A methionine on one helix of the target, flanked in sequence by a valine and a glutamate, marked one end of a site that ran across acidic residues and leucine-bearing loops. The target was an iron-sulfur cluster assembly protein from Gammaproteobacteria, and the binder an antibody Fv. All structures and binding effects described here were predicted, not measured.

Target sequence: MATVTEELVMETLNGIKDPELDHSLVELGLIREIDIDDDRVHVEVQLTTPHCPFAALIERNIREALMALDGVNQVTINRPCLGDA

Starting binder: VH: DVQLQESGPSLVKPSQTLSLTCSVTGDSLIRLYISWIRKFPGNRLEYMGYVHFSGKTYYNPSLKSRISITRDTSKNQYYLDLNSVTTEDTATYYCANNILEYWGQGTLVTVSA VL: DIVLTQSPATLSVTPGNSVSLSCRASQSVKILLHWYQQKSHESPRLLIKFASQLESGIPSRFSGSGSGTDFTLSINSVETEDFGMYFCQQADKKPYTFGGGTKLEIK

Predicted starting complex, target first:
């Protein structure tokens, strides 16, 4: 049985781009925290203003990519938008 | 918290290889990309390249064939090699993480006969 | 390569007055423009990321604006600790490049 690692999560997230800026979420420094608890993965993403309209798409892409990993059964995402706080 | 620290020789002779080490502390998110930047006399900054946590690299075309950036993940150390140096490579060398959020203190390298 | 032109090269200001520093890109960098401060004998310090986002721990008298090719760093009520060099940096197109800097000095 595969065990999900922080490195695998980070590599997976590096494949997801911000649709407006066309750079990976990792390259942009938008991934602020990763917590792994057994088969559960929590991710904190700090999105840029004015990218809040794309927040749902980015969240969906993160959830779909991480849920596809062996050993992941639950994904939670916290994504405060800058400028909305 | 995050600490980056450059180390290596402060004096290198022309035609030799300049080799520097960046030691990094902090969680893995801080070390996703480690970049090298240099500042020439006269305040000109040049982005040299990076190594991704996967080992993938990018090098500024201006330094292509002379530059190598590598890492040892077991030591959290990142290495810059710049070969065939000249006096024009005299600069303060910095390492920095990700979008250049945190920088090391910098190390002055003088290339002189 | 994307050229970033900073102006003025030197800006003399009396503490308490406000200033604006310009950075112009030779082609659009969207909002992928960051600002750094570098004081004598120190490393660069990130001030503003993504054109307008204040970095944690940076005083609120600093602010950034702009997108595309024309960007501004503003310092409200300059303090003596603010004197030094200011650089802009684009992170949209490789190789990433820096501006030539603006020196902020006491008048």
């Amino acid at each position: 049985m595969a065990t999900v690692t922080e490195e695998l999560v980070m590599e997976t997230l590096n494949g997801i781009k911000d649709p407006e800026l066309d750079h990976s979420l990792v390259e942009l420094g938008l991934i602020r925290e990763i917590d792994i608890d057994d088969d559960r993965v929590h991710v904190e993403v700090q999105l840029t203003t004015p990218h809040c309209p794309f927040a749902a798409l980015i969240e969906r892409n993160i959830r779909e990519a991480l849920m596809a990993l062996d050993g992941v059964n639950q994904v939670t995402i916290n994504r405060p938008c800058l400028g909305d706080a | 918290d995050v600490q980056l620290q450059e180390s290596g020789p402060s004096l290198v002779k022309p035609s030799q290889t300049l080799s520097l080490t960046c030691s990094v502390t902090g969680d893995s998110l801080i070390r996703l990309y480690i970049s090298w930047i240099r500042k020439f006399p006269g305040n000109r900054l040049e982005y040299m390249g990076y190594v991704h946590f996967s080992g993938k690299t990018y090098y500024n075309p201006s330094l292509k064939s002379r530059i190598s950036i590598t890492r040892d993940t077991s030591k959290n150390q990142y290495y810059l090699d710049l070969n065939s140096v000249t006096t024009e490579d005299t600069a303060t060398y910095y390492c920095a993480n990700n979008i250049l959020e945190y920088w090391g203190q910098g190390t002055l390298v003088t290339v002189s006969a | 390569d994307i050229v970033l032109t900073q102006s003025p090269a030197t800006l003399s200001v009396t503490p308490g007055n406000s200033v604006s520093l310009s950075c112009r890109a030779s082609q659009s960098v969207k909002i992928l423009l960051h600002w750094y401060q570098q004081k004598s004998h120190e490393s660069p310090r990130l001030l503003i990321k993504f054109a307008s986002q204040l970095e944690s721990g940076i005083p609120s008298r600093f602010s950034g604006s702009g997108s595309g090719t024309d960007f501004t760093l503003s310092i409200n009520s300059v303090e003596t600790e603010d004197f030094g060099m200011y650089f802009c940096q684009q992170a949209d197109k490789k190789p990433y490049t820096f501006g030539g800097g603006t020196k902020l000095e006491i008048k």

Numbering runs sequentially along each chain. Binder residues are marked heavy or light, and all others belong to the target.

## Design 1: heavy 32, 33 and 99

Alanine went in place of heavy Leu32, phenylalanine in place of heavy Tyr33 and asparagine in place of heavy Ile99. The old residues had lain against target Met10 and Val26, Val26 and Glu27, and Leu28, respectively. The calculation favored this design, which became the parent sequence.

Heavy Phe33 kept the tyrosine's contacts, while the other two barely reached the target. Heavy Asn98 gained a hydrogen bond to the Val26 backbone, so trimming bulk may have let neighboring residues settle closer.

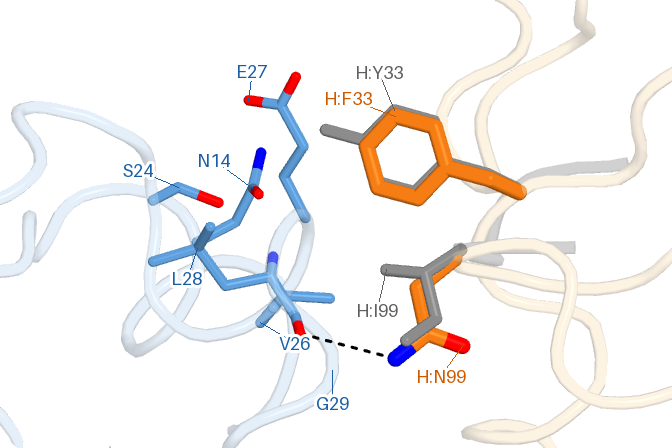
Phenylalanine in place of heavy Tyr33 and asparagine in place of heavy Ile99, with old side chains gray, new ones orange and target residues, including Val26, Glu27 and Leu28, blue. The close-ups each come from a single predicted structure, whose polar contacts are dashed; the text counts only contacts that most of the models share.

## Design 2: heavy 33, light 31 and 94

Leucine was put in place of heavy Phe33, which rested on Val26 and Glu27. Alanine went in place of both light Ile31, against Leu21, and light Lys94, which grazed Glu27. The score was essentially level, and the parent sequence stayed.

The new side chains made little or no contact. Heavy His52 took up a hydrogen bond to Glu27, perhaps compensating.

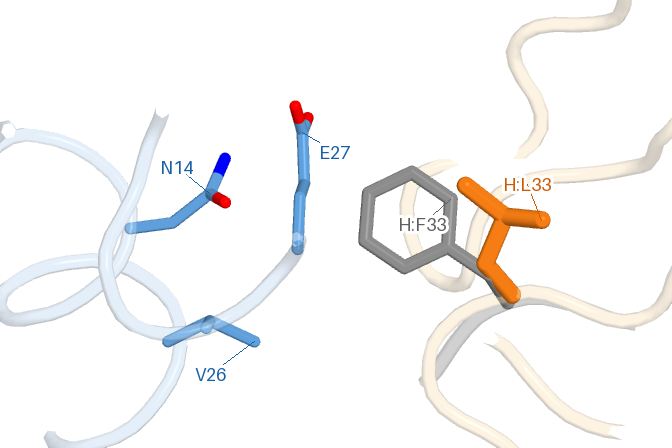
Leucine in place of heavy Phe33, near target Asn14, Val26 and Glu27.

## Design 3: heavy 33, light 50 and 53

This design had tyrosine in place of both heavy Phe33 and light Phe50, and aspartate in place of light Gln53. Heavy Phe33 had covered Val26 and Glu27, light Phe50 had met Leu21, Leu28, Leu30 and Thr48, and light Gln53 had touched Leu82. It was far inferior by the score.

The binder shifted. Light Tyr50 hydrogen-bonded to the Leu28 backbone but left Leu21 and Leu30, suggesting that a hydroxyl suited this greasy patch poorly, though the other mutations may have contributed.

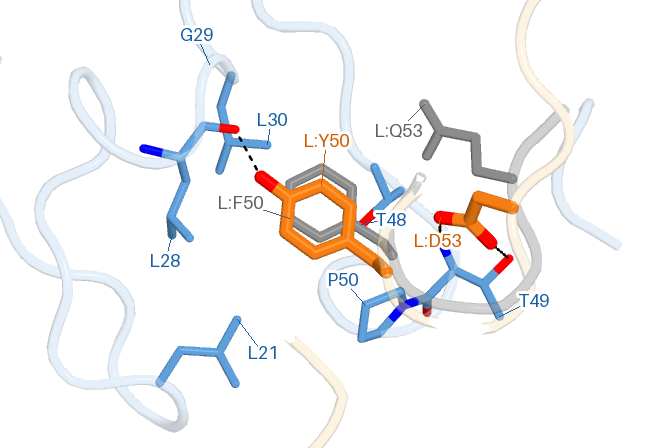
Tyrosine in place of light Phe50 and aspartate in place of light Gln53, by target Leu21, Leu28, Leu30 and Thr48.

## Design 4: heavy 28 and 53

Heavy Ser28 had hydrogen-bonded to Glu6 and touched Met10, while heavy Phe53 lay across Met10, Glu11 and Asn14. With aspartate in place of the serine and tyrosine in place of the phenylalanine, the design was strongly disfavored by the calculation.

The aspartate put negative charge beside Glu6. That repulsion may have outweighed the tyrosine's new hydrogen bonds to the backbone of Glu7 and Glu11.

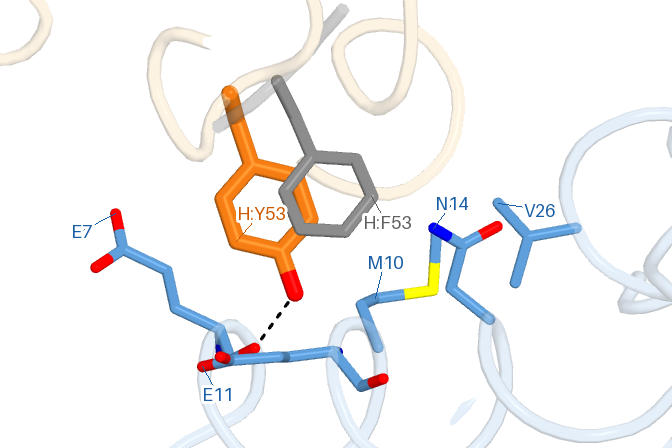
Tyrosine in place of heavy Phe53, beside target Glu7, Met10, Glu11 and Asn14.

## Design 5: heavy 29, light 32

Serine went in place of heavy Leu29, which spanned Met10 and the stretch from Ile31 to Ile34, and tyrosine in place of light Leu32, which touched Leu21. The score ranked the result far inferior.

No reliable binding mode emerged. Serine probably left a hydrophobic patch uncovered, and tyrosine may have crowded Leu21.

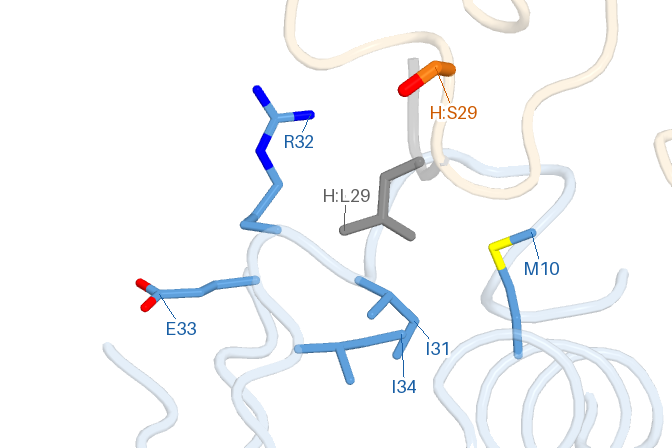
Serine in place of heavy Leu29, overlaid on the parent pose near target Met10, Ile31 and Ile34.

## Design 6: heavy 52, light 30 and 92

The mutations were tyrosine in place of heavy His52, tryptophan in place of light Lys30 and asparagine in place of light Asp92. The old residues had hydrogen-bonded to Asn14, the Leu21 backbone and His23, respectively. The calculation heavily disfavored the combination.

The binder could not be placed with confidence. Larger rings may not have fitted these polar sites, but no single cause was isolated.

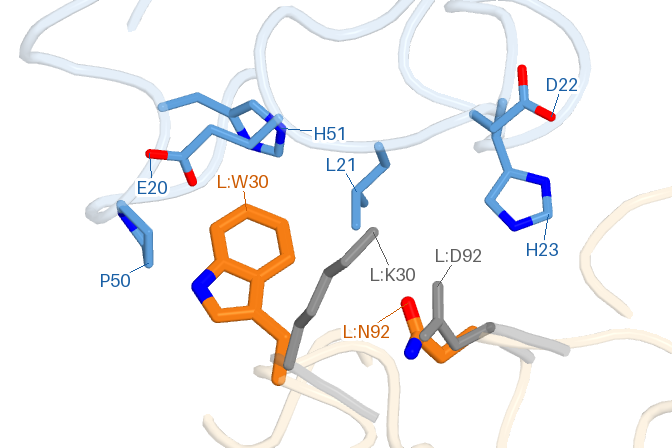
Tryptophan in place of light Lys30 and asparagine in place of light Asp92, near target Leu21 and His23.

## Design 7: light 30 and 31

Asparagine was tried in place of light Lys30 and arginine in place of light Ile31, both CDR-L1 residues that had leaned on Leu21. This design was inferior by the score.

The arginine formed a salt bridge with Glu20 and a hydrogen bond to Thr48, but left Leu21, and the asparagine lacked the lysine's backbone hydrogen bond. Exposed polar contacts compete with water and perhaps could not repay those losses.

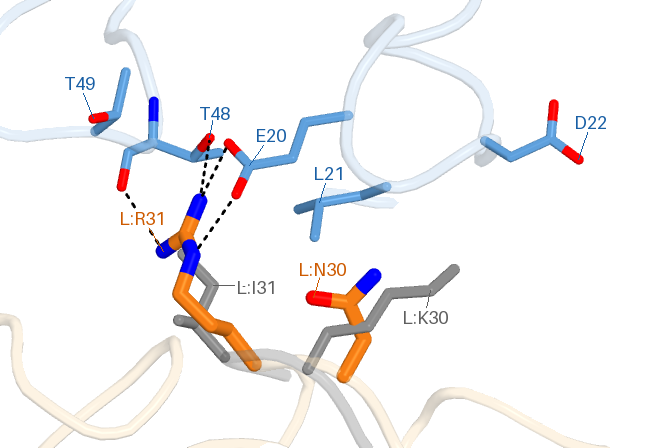
Asparagine in place of light Lys30 and arginine in place of light Ile31, by target Glu20, Leu21 and Thr48.

## Design 8: heavy 29, light 94

Isoleucine went in place of heavy Leu29, on the patch around Met10 and Ile31, and tyrosine in place of light Lys94, which only brushed Glu27. Superior by the score, this became the parent sequence.

The isoleucine additionally reached Val26, and heavy Ile30 took over its contact with Arg32. The tyrosine lay against Glu27 and hydrogen-bonded to it, relieving light Tyr96 of that role. Closer packing at either site could explain the gain.

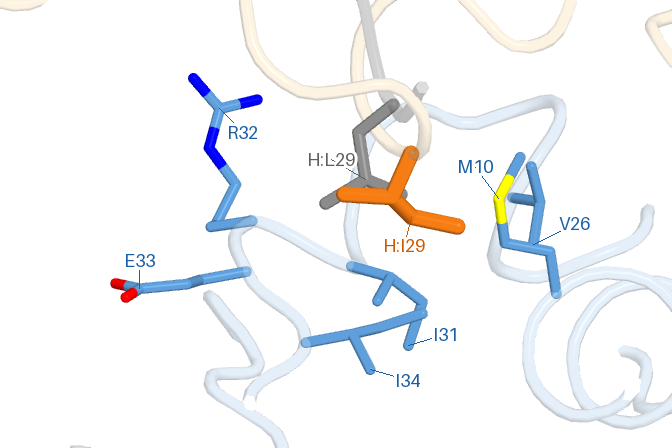
Isoleucine in place of heavy Leu29, among target Met10, Val26, Ile31 and Ile34.

## Design 9: heavy 101, light 52

Heavy Glu101 had formed a salt bridge with Arg32, whereas light Ser52 had no lasting contact. Serine in place of the glutamate, with arginine in place of light Ser52, was strongly disfavored by the calculation.

Neither new residue engaged the target. Losing the bridge was the likely cost, particularly with positively charged light Lys49 near Arg32.

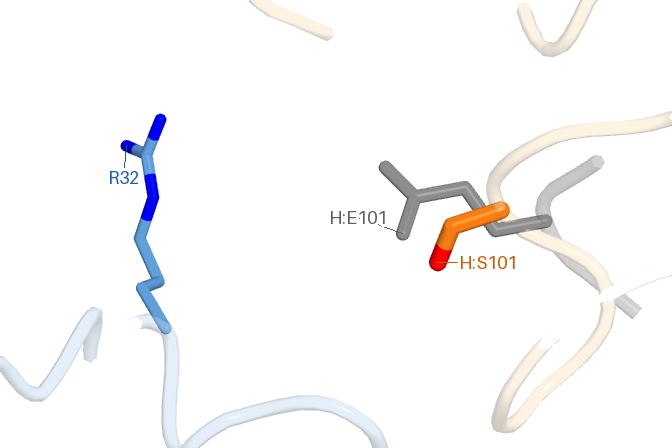
Serine in place of heavy Glu101, near target Arg32.

## Design 10: heavy 101, light 94

Tryptophan went in place of heavy Glu101, the partner of Arg32, and lysine in place of light Tyr94, the partner of Glu27. The calculation disfavored the pair.

The tryptophan rested on Gly29 and the lysine bridged to Glu27, but heavy Asn99 let go of Leu28. The new contacts apparently did not make up for the lost packing and the Arg32 bridge.

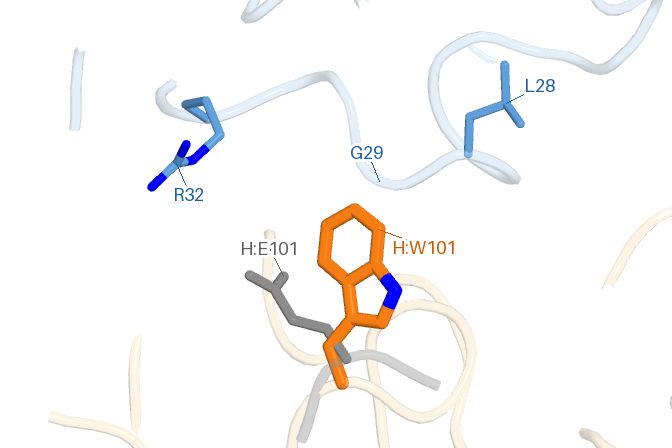
Tryptophan in place of heavy Glu101, near target Leu28, Gly29 and Arg32.

## Design 11: heavy 53, light 32

This design carried tryptophan in place of heavy Phe53, which sat on Met10 and Glu11, and glutamine in place of light Leu32, next to Leu21. It proved far inferior by the score.

Its placement was uncertain. The larger ring may have crowded the helix, or the amide may have been a poor partner for leucine.

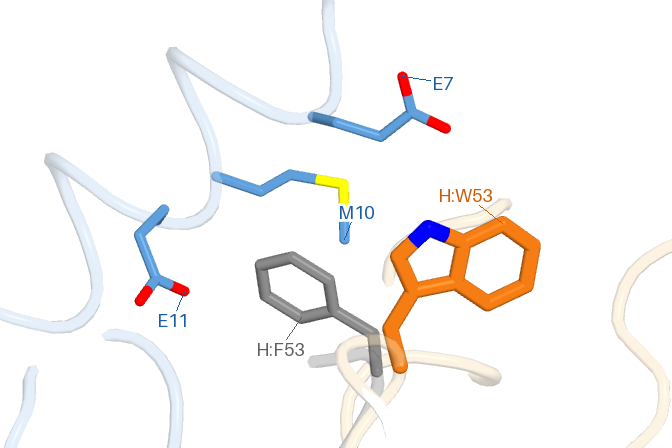
Tryptophan in place of heavy Phe53, overlaid on the parent pose by target Glu7, Met10 and Glu11.

## Design 12: heavy 52 and 53, light 30

Phenylalanine went in place of heavy His52, lysine in place of heavy Phe53 and aspartate in place of light Lys30. The originals had contacted Asn14, Met10 and Glu11, and the Leu21 backbone, respectively. The calculation ranked this design far inferior.

No dependable complex was predicted. Possible causes included removing the ring from Met10 and bringing an acid toward Glu20 and Asp22.

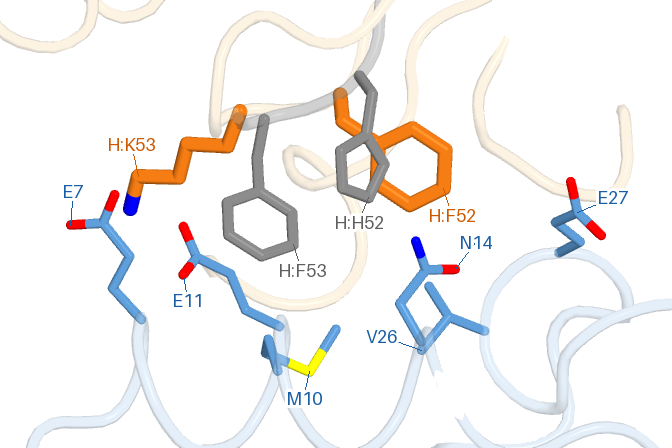
Phenylalanine in place of heavy His52 and lysine in place of heavy Phe53, near target Met10, Glu11 and Asn14.

## Design 13: heavy 27, light 52

Arginine was put in place of heavy Asp27, which scarcely met Glu33, and leucine in place of light Ser52, which had no steady partner. The calculation showed no clear preference, so the parent sequence was kept.

The arginine formed a salt bridge with Glu33, while the leucine stayed clear of the target. Heavy Ile29 lost Met10 and light Asp92 lost a hydrogen bond to His23, possibly cancelling any benefit.

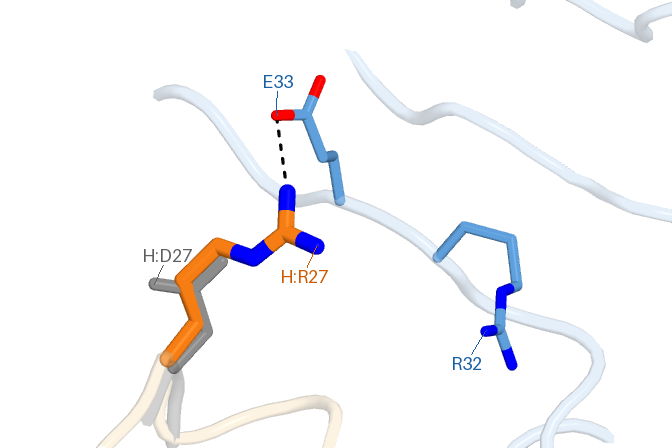
Arginine in place of heavy Asp27, beside target Arg32 and Glu33.

## Design 14: heavy 32 and 33

Serine went in place of heavy Ala32, which skimmed Met10 and Val26, and lysine in place of heavy Phe33, on Val26 and Glu27. By the score, the design was greatly inferior.

The lysine hardly touched Glu27 despite its opposite charge. Polar side chains were probably unwelcome beside Val26.

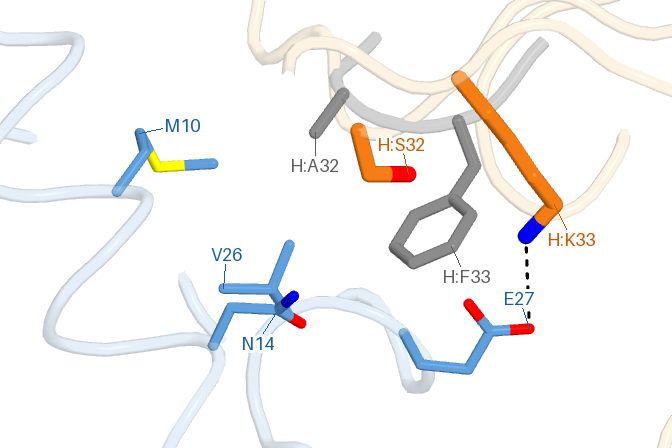
Serine in place of heavy Ala32 and lysine in place of heavy Phe33, near target Met10, Val26 and Glu27.

## Design 15: heavy 33 and 53, light 32

The mutations were glycine in place of heavy Phe33, tryptophan in place of heavy Phe53 and tyrosine in place of light Leu32. The old side chains had covered Val26 and Glu27, Met10 and Glu11, and Leu21, respectively. The calculation strongly disfavored them.

The binder again found no convincing position, as in every design that changed light Leu32. That hinted at a strict fit beside Leu21, although the residue was never mutated alone.

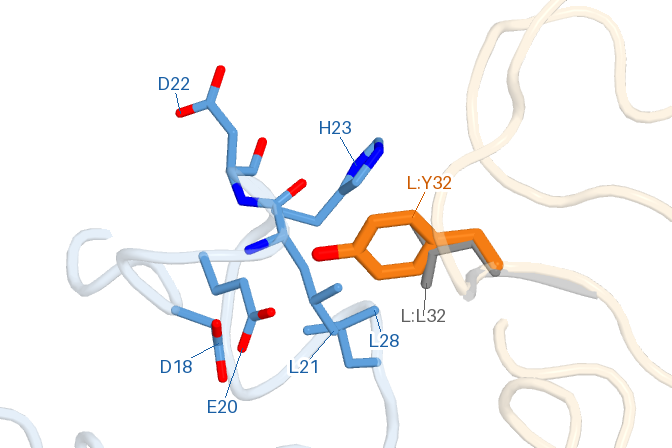
Tyrosine in place of light Leu32, overlaid on the parent pose near target Leu21, His23 and Leu28.

## Design 16: heavy 52, light 53

Threonine went in place of heavy His52, which hydrogen-bonded to Asn14, and serine in place of light Gln53, which touched Thr48. The design was favored by the calculation and carried forward.

The threonine made no steady contact, but the serine added a hydrogen bond to Thr48, and light Phe50 reached His51. Shorter side chains may have eased the fit, despite lost hydrogen bonds to Asn14, Leu21 and His23.

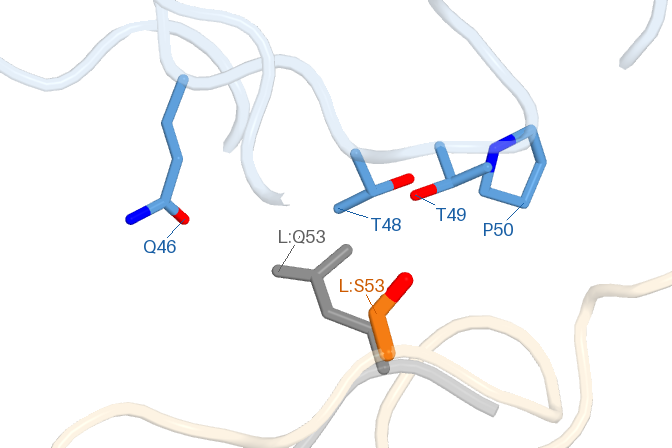
Serine in place of light Gln53, near target Gln46, Thr48 and Pro50.

## Final sequence and target preferences

Design 16 was the best overall, far superior to the start by the score and with a confidently predicted interface. It carried heavy Ile29, Ala32, Phe33, Thr52 and Asn99, and light Ser53 and Tyr94.

Final binder: VH: DVQLQESGPSLVKPSQTLSLTCSVTGDSIIRAFISWIRKFPGNRLEYMGYVTFSGKTYYNPSLKSRISITRDTSKNQYYLDLNSVTTEDTATYYCANNNLEYWGQGTLVTVSA VL: DIVLTQSPATLSVTPGNSVSLSCRASQSVKILLHWYQQKSHESPRLLIKFASSLESGIPSRFSGSGSGTDFTLSINSVETEDFGMYFCQQADKYPYTFGGGTKLEIK

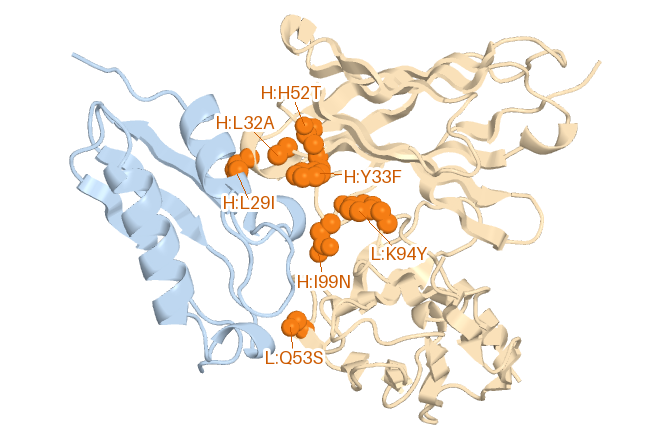
The final complex, with the target pale blue, the binder pale orange and side chains that differ from the start as orange spheres.

The predictions favored hydrophobic cover for the target's nonpolar patches: heavy Ile29 and Phe53 around Met10, heavy Phe33 over Val26, and light Leu32 and Phe50 on the leucine-bearing loops. Polar partners completed the modelled interface, with heavy Ser28 at Glu6, heavy Glu101 at Arg32, light Tyr94 at Glu27, light Ser53 at Thr48, and heavy Asn98 and Asn99 along the backbone from Val26 to Leu28. Small side chains appeared to suit heavy 32 and 52.

The predictions argued against an acid beside Glu6, losing the acid opposite Arg32, large rings at heavy 52, and polar or bulkier replacements on the hydrophobic patches. New salt bridges did not guarantee a gain. Because mutations always came in groups, each of these preferences remained an inference.